Interviewer: This site is awkward chemistry: greasy side chains on helices, ringed by acids, lysines and polar groups. A binder must bury oil without stranding charge. The target is a ribbon-helix-helix domain-containing protein from Vibrio, possibly just one domain of it, and the binder is a nanobody. Here are the sequences.
Target: MVGKFIFEKSSSTYIKKSRSVRVLGHTTSISLENKYWEILDEISRKENMSRGMIISKIYQEAIDNDVKINNFSSILRTVCVIYLESNQKKSV
Starting nanobody: QVQLQESGGGLVQAGGSLRLSCAASAASVFITEMGWYRQAPGKERAAAAAASRVGDTYAADSVKGRFTISRDNAKNTVYLQMNSLKPEDTAVYYCAALYRLLVPRVYWGQGTQVTVSS

Structure prediction before any mutation:
């Protein structure tokens, strides 16, 4: 628990970054805070799937379940939170 | 699509033990919980025990202290060790997996019969 008095050393985690992603054969621009890109990269490594494949899988599930995609970035952030809740051990 | 394969059911005398296994067809961090439901004759299917990917466990009051659930994420498999079995534990035991990417889904196994004779 070292560093409880260490404040933000880098401000880039909450800064939005736009990336072009190929989703089901279409290139789209997605804007997410860098922290969410980091979480998507972690998911990508654990699932052994590219980031584009993970994002495409999420998009396809939304379509298949008639989830309205008014804001895809919001859906991606939601998936990141669900992932963290389910894949991080509770600890102090 | 997640497919679940149960094994380990059968006939056992009261006081005996059985170990159930259930394997999922694919590894995924999105299979967030795996566990067992059971359905006794004439009753509704009820949760028996479940385990999360990170080691949190649940067991119904009727089986606490007798049933132990464990999960091997590398093998996509959940195990139910059933000790001190009673005739009232007689049921079809169904493996269940909770898949949570965007829309939560529960996948079910075909069920395995456990019969406890007195």
């Amino acid at each position: 628990m070292v560093g409880k008095f260490i404040f933000e050393k880098s401000s880039s985690t909450y800064i939005k970054k736009s990336r072009s992603v190929r989703v089901l054969g279409h290139t789209t621009s997605i804007s997410l805070e860098n922290k969410y890109w980091e979480i998507l990269d972690e998911i990508s490594r654990k699932e052994n799937m590219s980031r584009g494949m993970i994002i495409s899988k999420i998009y396809q599930e939304a379509i298949d379940n008639d989830v309205k995609i008014n804001n895809f970035s919001s859906i991606l952030r939601t998936v990141c939170v669900i992932y963290l809740e389910s894949n991080q051990k509770k600890s102090v | 699509q997640v497919q679940l394969q149960e094994s380990g059911g059968g006939l056992v005398q009261a006081g005996g033990s059985l170990r159930l296994s259930c394997a999922a067809s694919a590894a995924s961090v999105f299979i967030t919980e795996m566990g067992w439901y059971r359905q006794a004759p004439g009753k509704e299917r009820a949760a028996a025990a479940a385990a999360s990917r990170v080691g949190d466990t649940y067991a119904a009051d009727s089986v606490k202290g007798r049933f132990t659930i464990s999960r091997d994420n590398a093998k996509n498999t959940v195990y139910l060790q059933m000790n001190s079995l009673k005739p009232e534990d007689t049921a079809v035991y169904y493996c269940a997996a909770l898949y949570r990417l965007l829309v939560p889904r529960v996948y079910w196994g075909q069920g395995t019969q456990v019969t406890v004779s007195s």
How does the starting design meet that surface?

Designer: With all three of its variable loops. CDR1 lies near the target's I43 and E47, CDR2 near N87 and K89, and CDR3 along the helices from K57 to V79. Numbers simply count along each chain as shown. Every structure here, and every statement about better or worse binding, comes from computation and not from a laboratory measurement. The starting design is the first reference.

Interviewer: The first candidate pairs S to G at position 28 in CDR1 with V to Y at position 103 in CDR3. What is at stake?

Designer: S28 hydrogen-bonds to the target's E47, and V103 rests against N65. The pair ranks worse, so the reference stands. G28 reaches E47 only through its backbone, while Y103 touches N65 and V67 and gains a backbone hydrogen bond to E61. Meanwhile the neighbouring L102 loses V67. Losing the serine's polar side chain may hurt, but the pair doesn't separate the two effects.

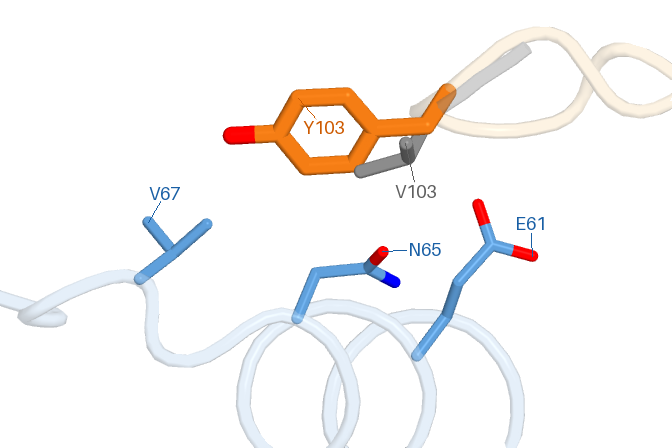
V to Y at position 103, with the target's E61, N65 and V67; the old side chain is gray, the new one orange and the target's residues blue. Only one of the repeated predictions is pictured each time, with dashes for its possible hydrogen bonds; the discussion ignores those that don't recur across predictions.

Interviewer: Next, S to D at position 28 together with F to Y at position 30, also in CDR1?

Designer: S28 has its hydrogen bond to E47, and F30 covers the target's I43 and E47. This candidate is a predicted loss and is dropped. D28 now sits near E47, acid facing acid, which probably repels. Y30 keeps E47 and gains K57 but gives up I43. Either change could be responsible.

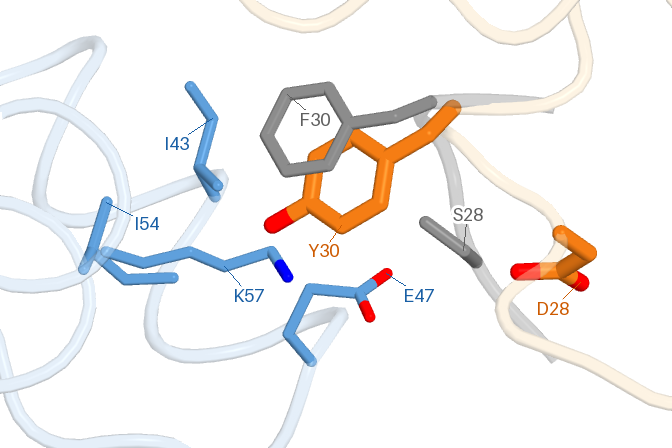
S to D at position 28 and F to Y at position 30, with the target's I43, E47, I54 and K57.

Interviewer: Then a single substitution in CDR2, R to K at position 53. Both are positively charged, so does it matter?

Designer: R53 hydrogen-bonds to the target's N87. The lysine ranks better, and K53 is carried forward. It hydrogen-bonds to both S86 and N87 and lies against them. Nearby, D56 picks up a salt bridge with K89 and a hydrogen bond to the backbone of K90. Charge is the same before and after, so the likelier cause is that lysine's slimmer end fits better here.

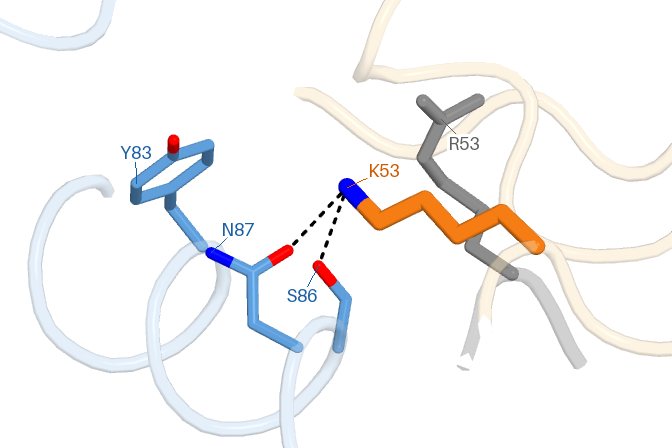
R to K at position 53, with the target's Y83, S86 and N87.

Interviewer: Now K to T at position 53 and D to Q at position 56, both in CDR2?

Designer: K53 holds S86 and N87; D56 holds K89 and K90. The candidate ranks far lower, and the reference is unchanged. T53 keeps only a hydrogen bond to the backbone of S86, and Q56 hardly meets K90. Threonine is short and glutamine has no charge to offer a lysine, so both changes plausibly contribute, in unknown shares.

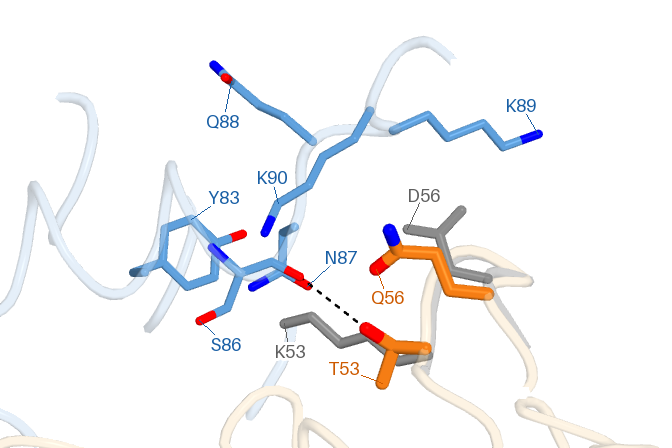
K to T at position 53 and D to Q at position 56, with the target's Y83, S86, N87, Q88, K89 and K90.

Interviewer: What about V to A at position 54 in CDR2, with Y to R at position 99 in CDR3?

Designer: V54 nestles against the target's N87 and K89 and gives K89 a backbone hydrogen bond. Y99 has only slight contact with K57 and E61. Together the substitutions rank worse and aren't kept. R99 does form a salt bridge with E61, but A54 loses the backbone hydrogen bond, and D56 loses its salt bridge with K89. The new ion pair apparently doesn't repay those losses.

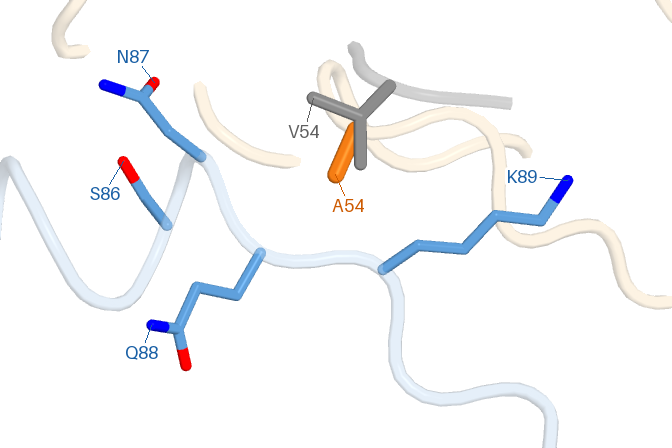
V to A at position 54, with the target's S86, N87, Q88 and K89.

Interviewer: And V to I at position 106, near the end of CDR3?

Designer: V106 has no steady contact with the target. The result is no predicted change, and the reference keeps its valine. I106 doesn't touch the target either, which fits the flat outcome.

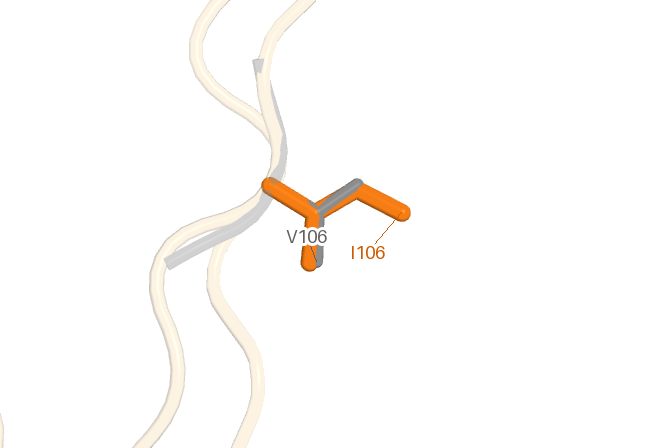
V to I at position 106, where no target residue is close enough to be drawn.

Interviewer: Position 53 goes from K to T again, this time with V to L at position 54?

Designer: K53 contacts S86 and N87, and V54 contacts N87 and K89. It is a large predicted loss, so neither is adopted. T53 is left with the backbone of S86. L54 shifts onto S86 and N87 without its backbone hydrogen bond, and D56 loses its contacts with K89 and K90. V29 gains a backbone hydrogen bond to N87, evidently too little. The short threonine is again a plausible part of the problem, though not an isolated one.

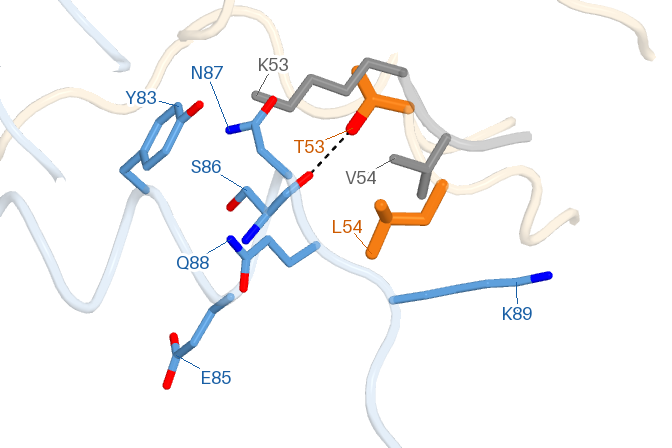
K to T at position 53 and V to L at position 54, with the target's Y83, E85, S86, N87, Q88 and K89.

Interviewer: Two larger changes of character follow: D to W at position 56 and L to E at position 102 in CDR3?

Designer: D56 pairs with K89 and also reaches K90. L102 sits among the target's A62, V67, I75 and V79, with a backbone hydrogen bond to E61. The candidate ranks far worse and goes no further. The prediction doesn't settle on a placement for it, so there are no new contacts to read. A charged glutamate replacing a leucine among oily residues is a likely difficulty, but tryptophan also removes an acid beside K89.

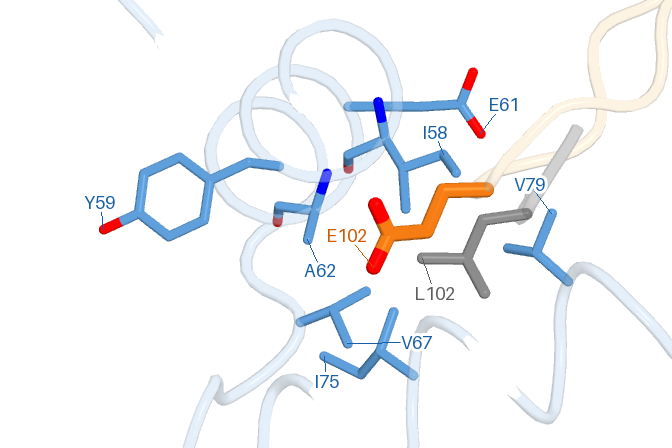
L to E at position 102, laid onto the earlier design's pose, with the target's I58, Y59, E61, A62, V67, I75 and V79.

Interviewer: V to I at position 54 is tested alone. Can one extra carbon matter?

Designer: V54 has N87, K89 and that backbone hydrogen bond to K89. Isoleucine ranks lower, so valine stays. I54 touches N87, Q88 and K89 but loses the backbone bond. K53 also lets go of S86, and D56 loses its salt bridge. The extra bulk probably disturbs its neighbours.

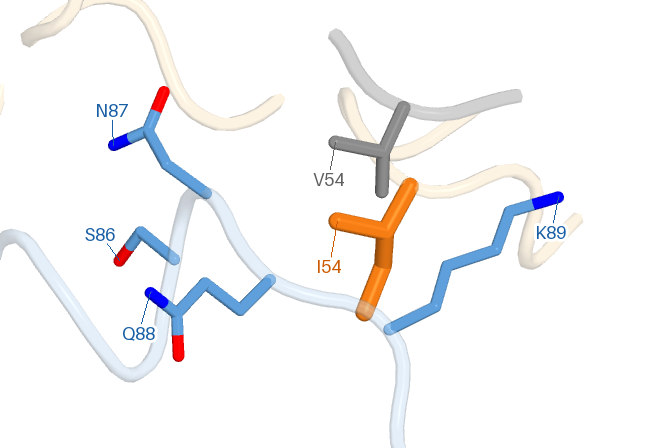
V to I at position 54, with the target's S86, N87, Q88 and K89.

Interviewer: L to S at position 102, also on its own?

Designer: L102 fills the space beside A62, V67, I75 and V79. Serine brings a steep predicted loss, and leucine remains. S102 hydrogen-bonds to E61 but drops the whole oily contact, and V103 loses its backbone hydrogen bond to E61. A small polar group likely can't replace leucine's greasy bulk.

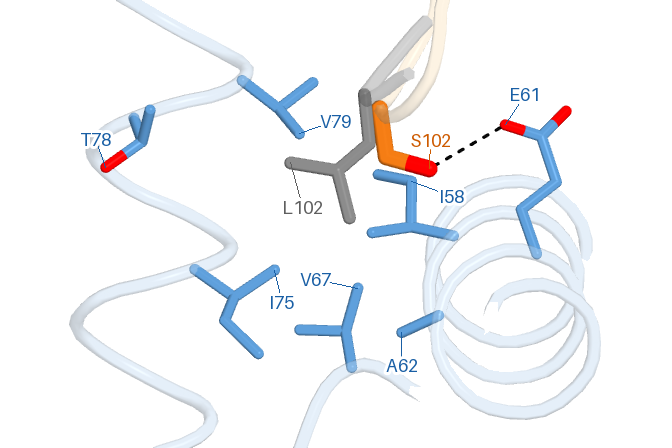
L to S at position 102, with the target's I58, E61, A62, V67, I75, T78 and V79.

Interviewer: Back to CDR1, with S to T at position 28?

Designer: S28 hydrogen-bonds to E47. The two versions rank about level, and the reference keeps serine. T28 makes the same hydrogen bond, as one might expect when the hydroxyl is retained.

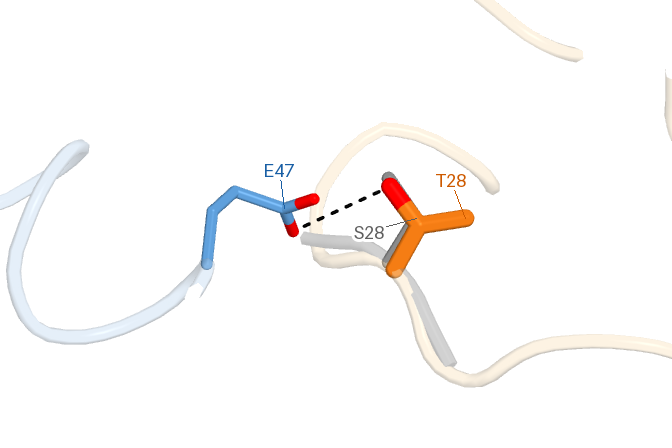
S to T at position 28, with the target's E47.

Interviewer: T to V at position 32 in CDR1 comes with R to H at position 100 in CDR3. What do they touch?

Designer: T32 leans on the target's S86, and R100 on I82. This candidate ranks higher, and both substitutions enter the reference. Yet V32 still meets S86 and H100 still meets I82, while L102 loses V67. The contacts don't explain the gain, and the pair can't say which change earns it.

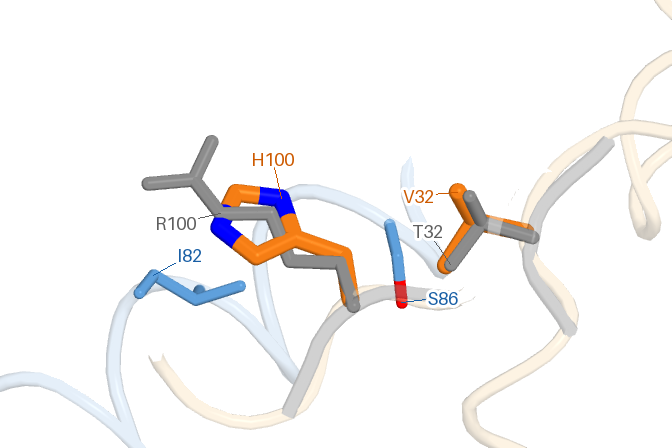
T to V at position 32 and R to H at position 100, with the target's I82 and S86.

Interviewer: So V32 is now the starting point. What about V to Y there?

Designer: V32 rests on S86. Tyrosine falls far below the reference and is rejected. Y32 still contacts S86, but K53 no longer does. The large ring probably crowds the lysine out.

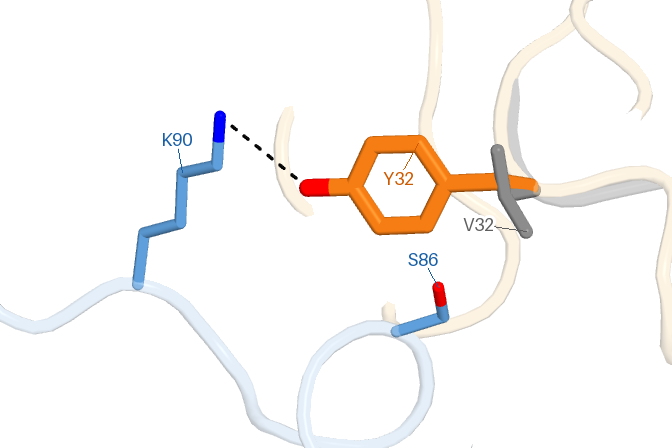
V to Y at position 32, with the target's S86 and K90.

Interviewer: K to E at position 53 reverses a charge. How does that go?

Designer: K53 hydrogen-bonds to S86 and N87. The glutamate ranks far worse, and lysine stays. E53 hardly meets N87, V54 loses its backbone hydrogen bond to K89, and D56 no longer lies against K89. Glutamate is shorter and of opposite charge, so it seems unable to stand in for lysine.

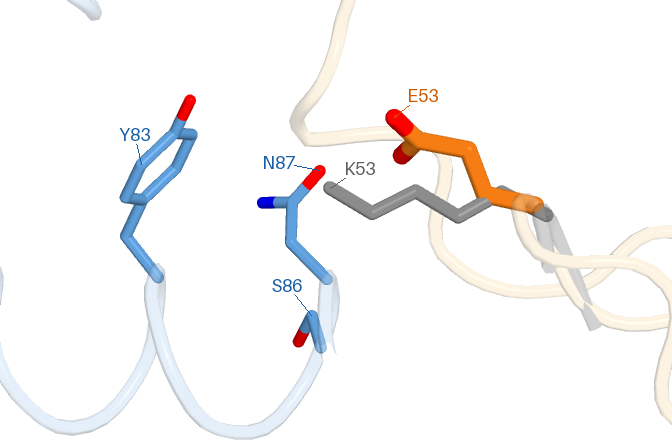
K to E at position 53, with the target's Y83, S86 and N87.

Interviewer: Next, V to F at position 54 and Y to L at position 99?

Designer: V54 has its contacts with N87 and K89; Y99 only grazes K57 and E61. Together they give a large predicted loss, and neither is kept. F54 spreads over S86, N87, Q88 and K89, while K53 loses S86 entirely and its packing against N87. L99 has no steady contact. The bulky ring seems to gain surface at the lysine's expense, though L99 may add to the loss.

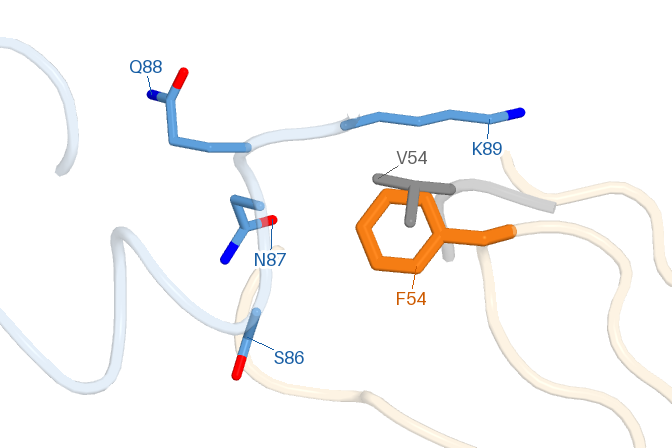
V to F at position 54, with the target's S86, N87, Q88 and K89.

Interviewer: F to K at position 30 and V to Q at position 54 put polar groups in two places. What changes?

Designer: F30 covers I43 and E47, and V54 sits by N87 and K89. The candidate ranks far lower and is set aside. K30 forms a salt bridge with E47, Q54 hydrogen-bonds to the backbone of E85, and Y99 gains E61. Against that, I43 is uncovered, K53 loses S86, and V54's backbone bond is gone. The polar gains apparently don't pay for the lost fit, wherever the larger fault lies.

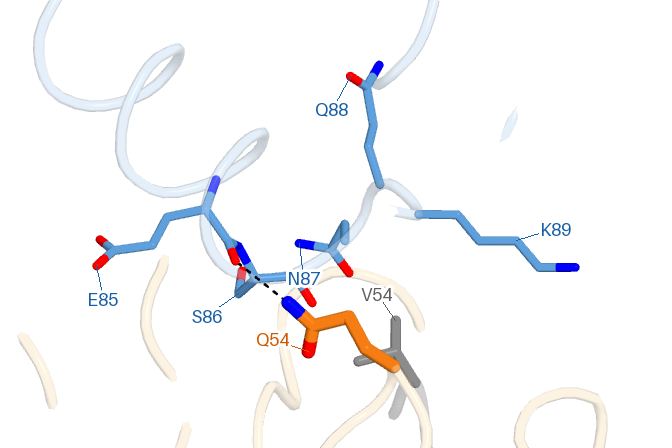
V to Q at position 54, with the target's E85, S86, N87, Q88 and K89.

Interviewer: L to S at position 102 returns, now with G to Q at position 55 in CDR2?

Designer: L102 packs against A62, I75 and V79 in this reference, and G55 only brushes K89. The pair ranks worse, so both originals stay. Q55 still only brushes K89. S102 hydrogen-bonds to E61 through side chain and backbone but loses the oily contacts, the likelier source of the drop.

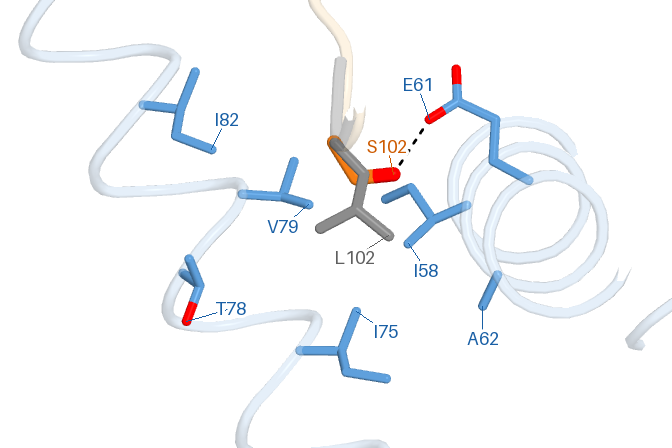
L to S at position 102, with the target's I58, E61, A62, I75, T78, V79 and I82.

Interviewer: L to R at position 101 comes with V to T at position 106, both in CDR3. Isn't an arginine risky beside K57?

Designer: L101 lies against the target's K57, I58 and E61, while V106 touches nothing steadily. The candidate is a predicted gain, and both substitutions are carried forward. R101 keeps all three contacts, adds a salt bridge with E61 and hydrogen-bonds to the backbone of K57. Pairing its positive charge with that acid is the likely benefit. T106 still has no contact, but its share is untested.

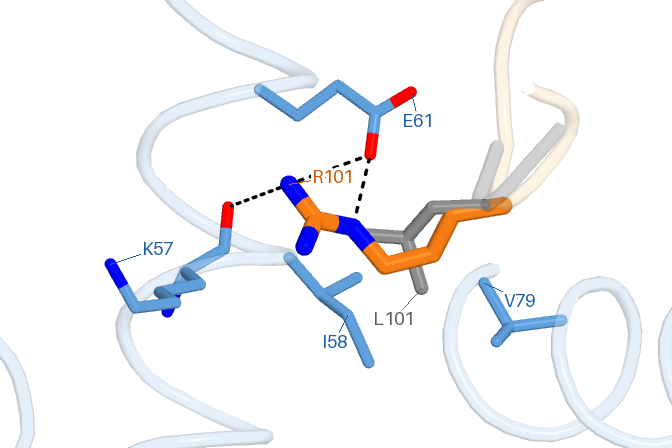
L to R at position 101, with the target's K57, I58, E61 and V79.

Interviewer: Lastly, V to A at position 32 and V to I at position 103?

Designer: V32 meets S86; V103 meets N65 and gives E61 a backbone hydrogen bond. The candidate ranks far worse, and the reference holds. No reliable placement emerges for it, so the contacts can't explain the result or divide the blame.

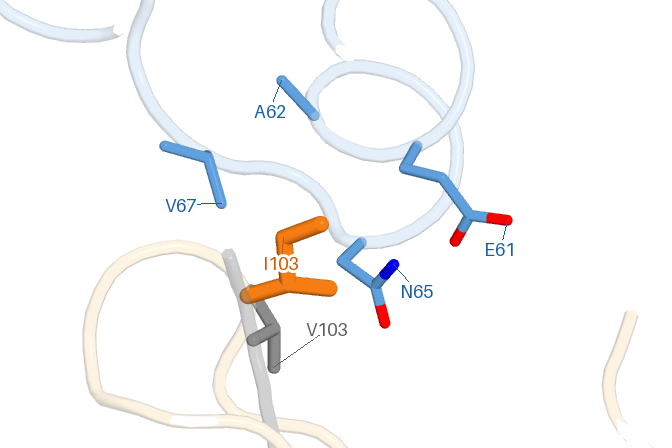
V to I at position 103, with the target's E61, A62, N65 and V67.

Interviewer: Which design is left standing?

Designer: The one with K53, V32, H100, R101 and T106. It ranks far better than the start, and its modelled interface is confident, though real binding remains unknown.
Final nanobody: QVQLQESGGGLVQAGGSLRLSCAASAASVFIVEMGWYRQAPGKERAAAAAASKVGDTYAADSVKGRFTISRDNAKNTVYLQMNSLKPEDTAVYYCAALYHRLVPRTYWGQGTQVTVSS

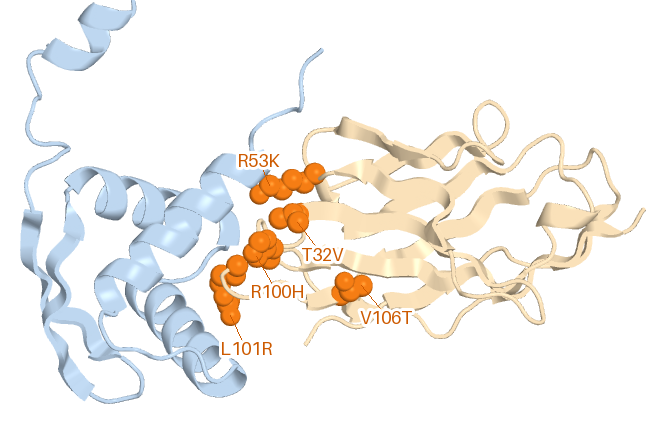
The whole final complex, target pale blue and binder pale orange, with side chains that differ from the start as orange spheres.

Interviewer: What, then, does this target want from a binder?

Designer: The predictions favor leucine at position 102, against the target's A62, I75 and V79. Serine loses there alone and in a pair, and glutamate loses in a pair. Beside it, arginine at 101 suits E61, although it arrives with T106.

In CDR2, they favor lysine at 53 for S86 and N87: arginine and glutamate are each worse in direct comparisons, and threonine fails in two pairs. Position 54 wants valine. Isoleucine alone is worse, and alanine, leucine, phenylalanine and glutamine all sit in losing pairs; every one loses the backbone hydrogen bond to K89. An acid at 56 suits K89 and K90, though its replacements are tested only in company.

In CDR1, a small hydroxyl side chain at 28 serves E47, with serine and threonine equivalent. Phenylalanine at 30 covers I43, but its alternatives are tested only in pairs. Valine at 32 looks good beside S86, and tyrosine there is clearly unfavorable. The benefit of H100 and the preference for V103 remain unisolated.

The things to avoid are polar swaps in the oily pocket, bulk that pushes K53 off S86, and an acid facing E47. A new contact is worth little if it costs its neighbours theirs.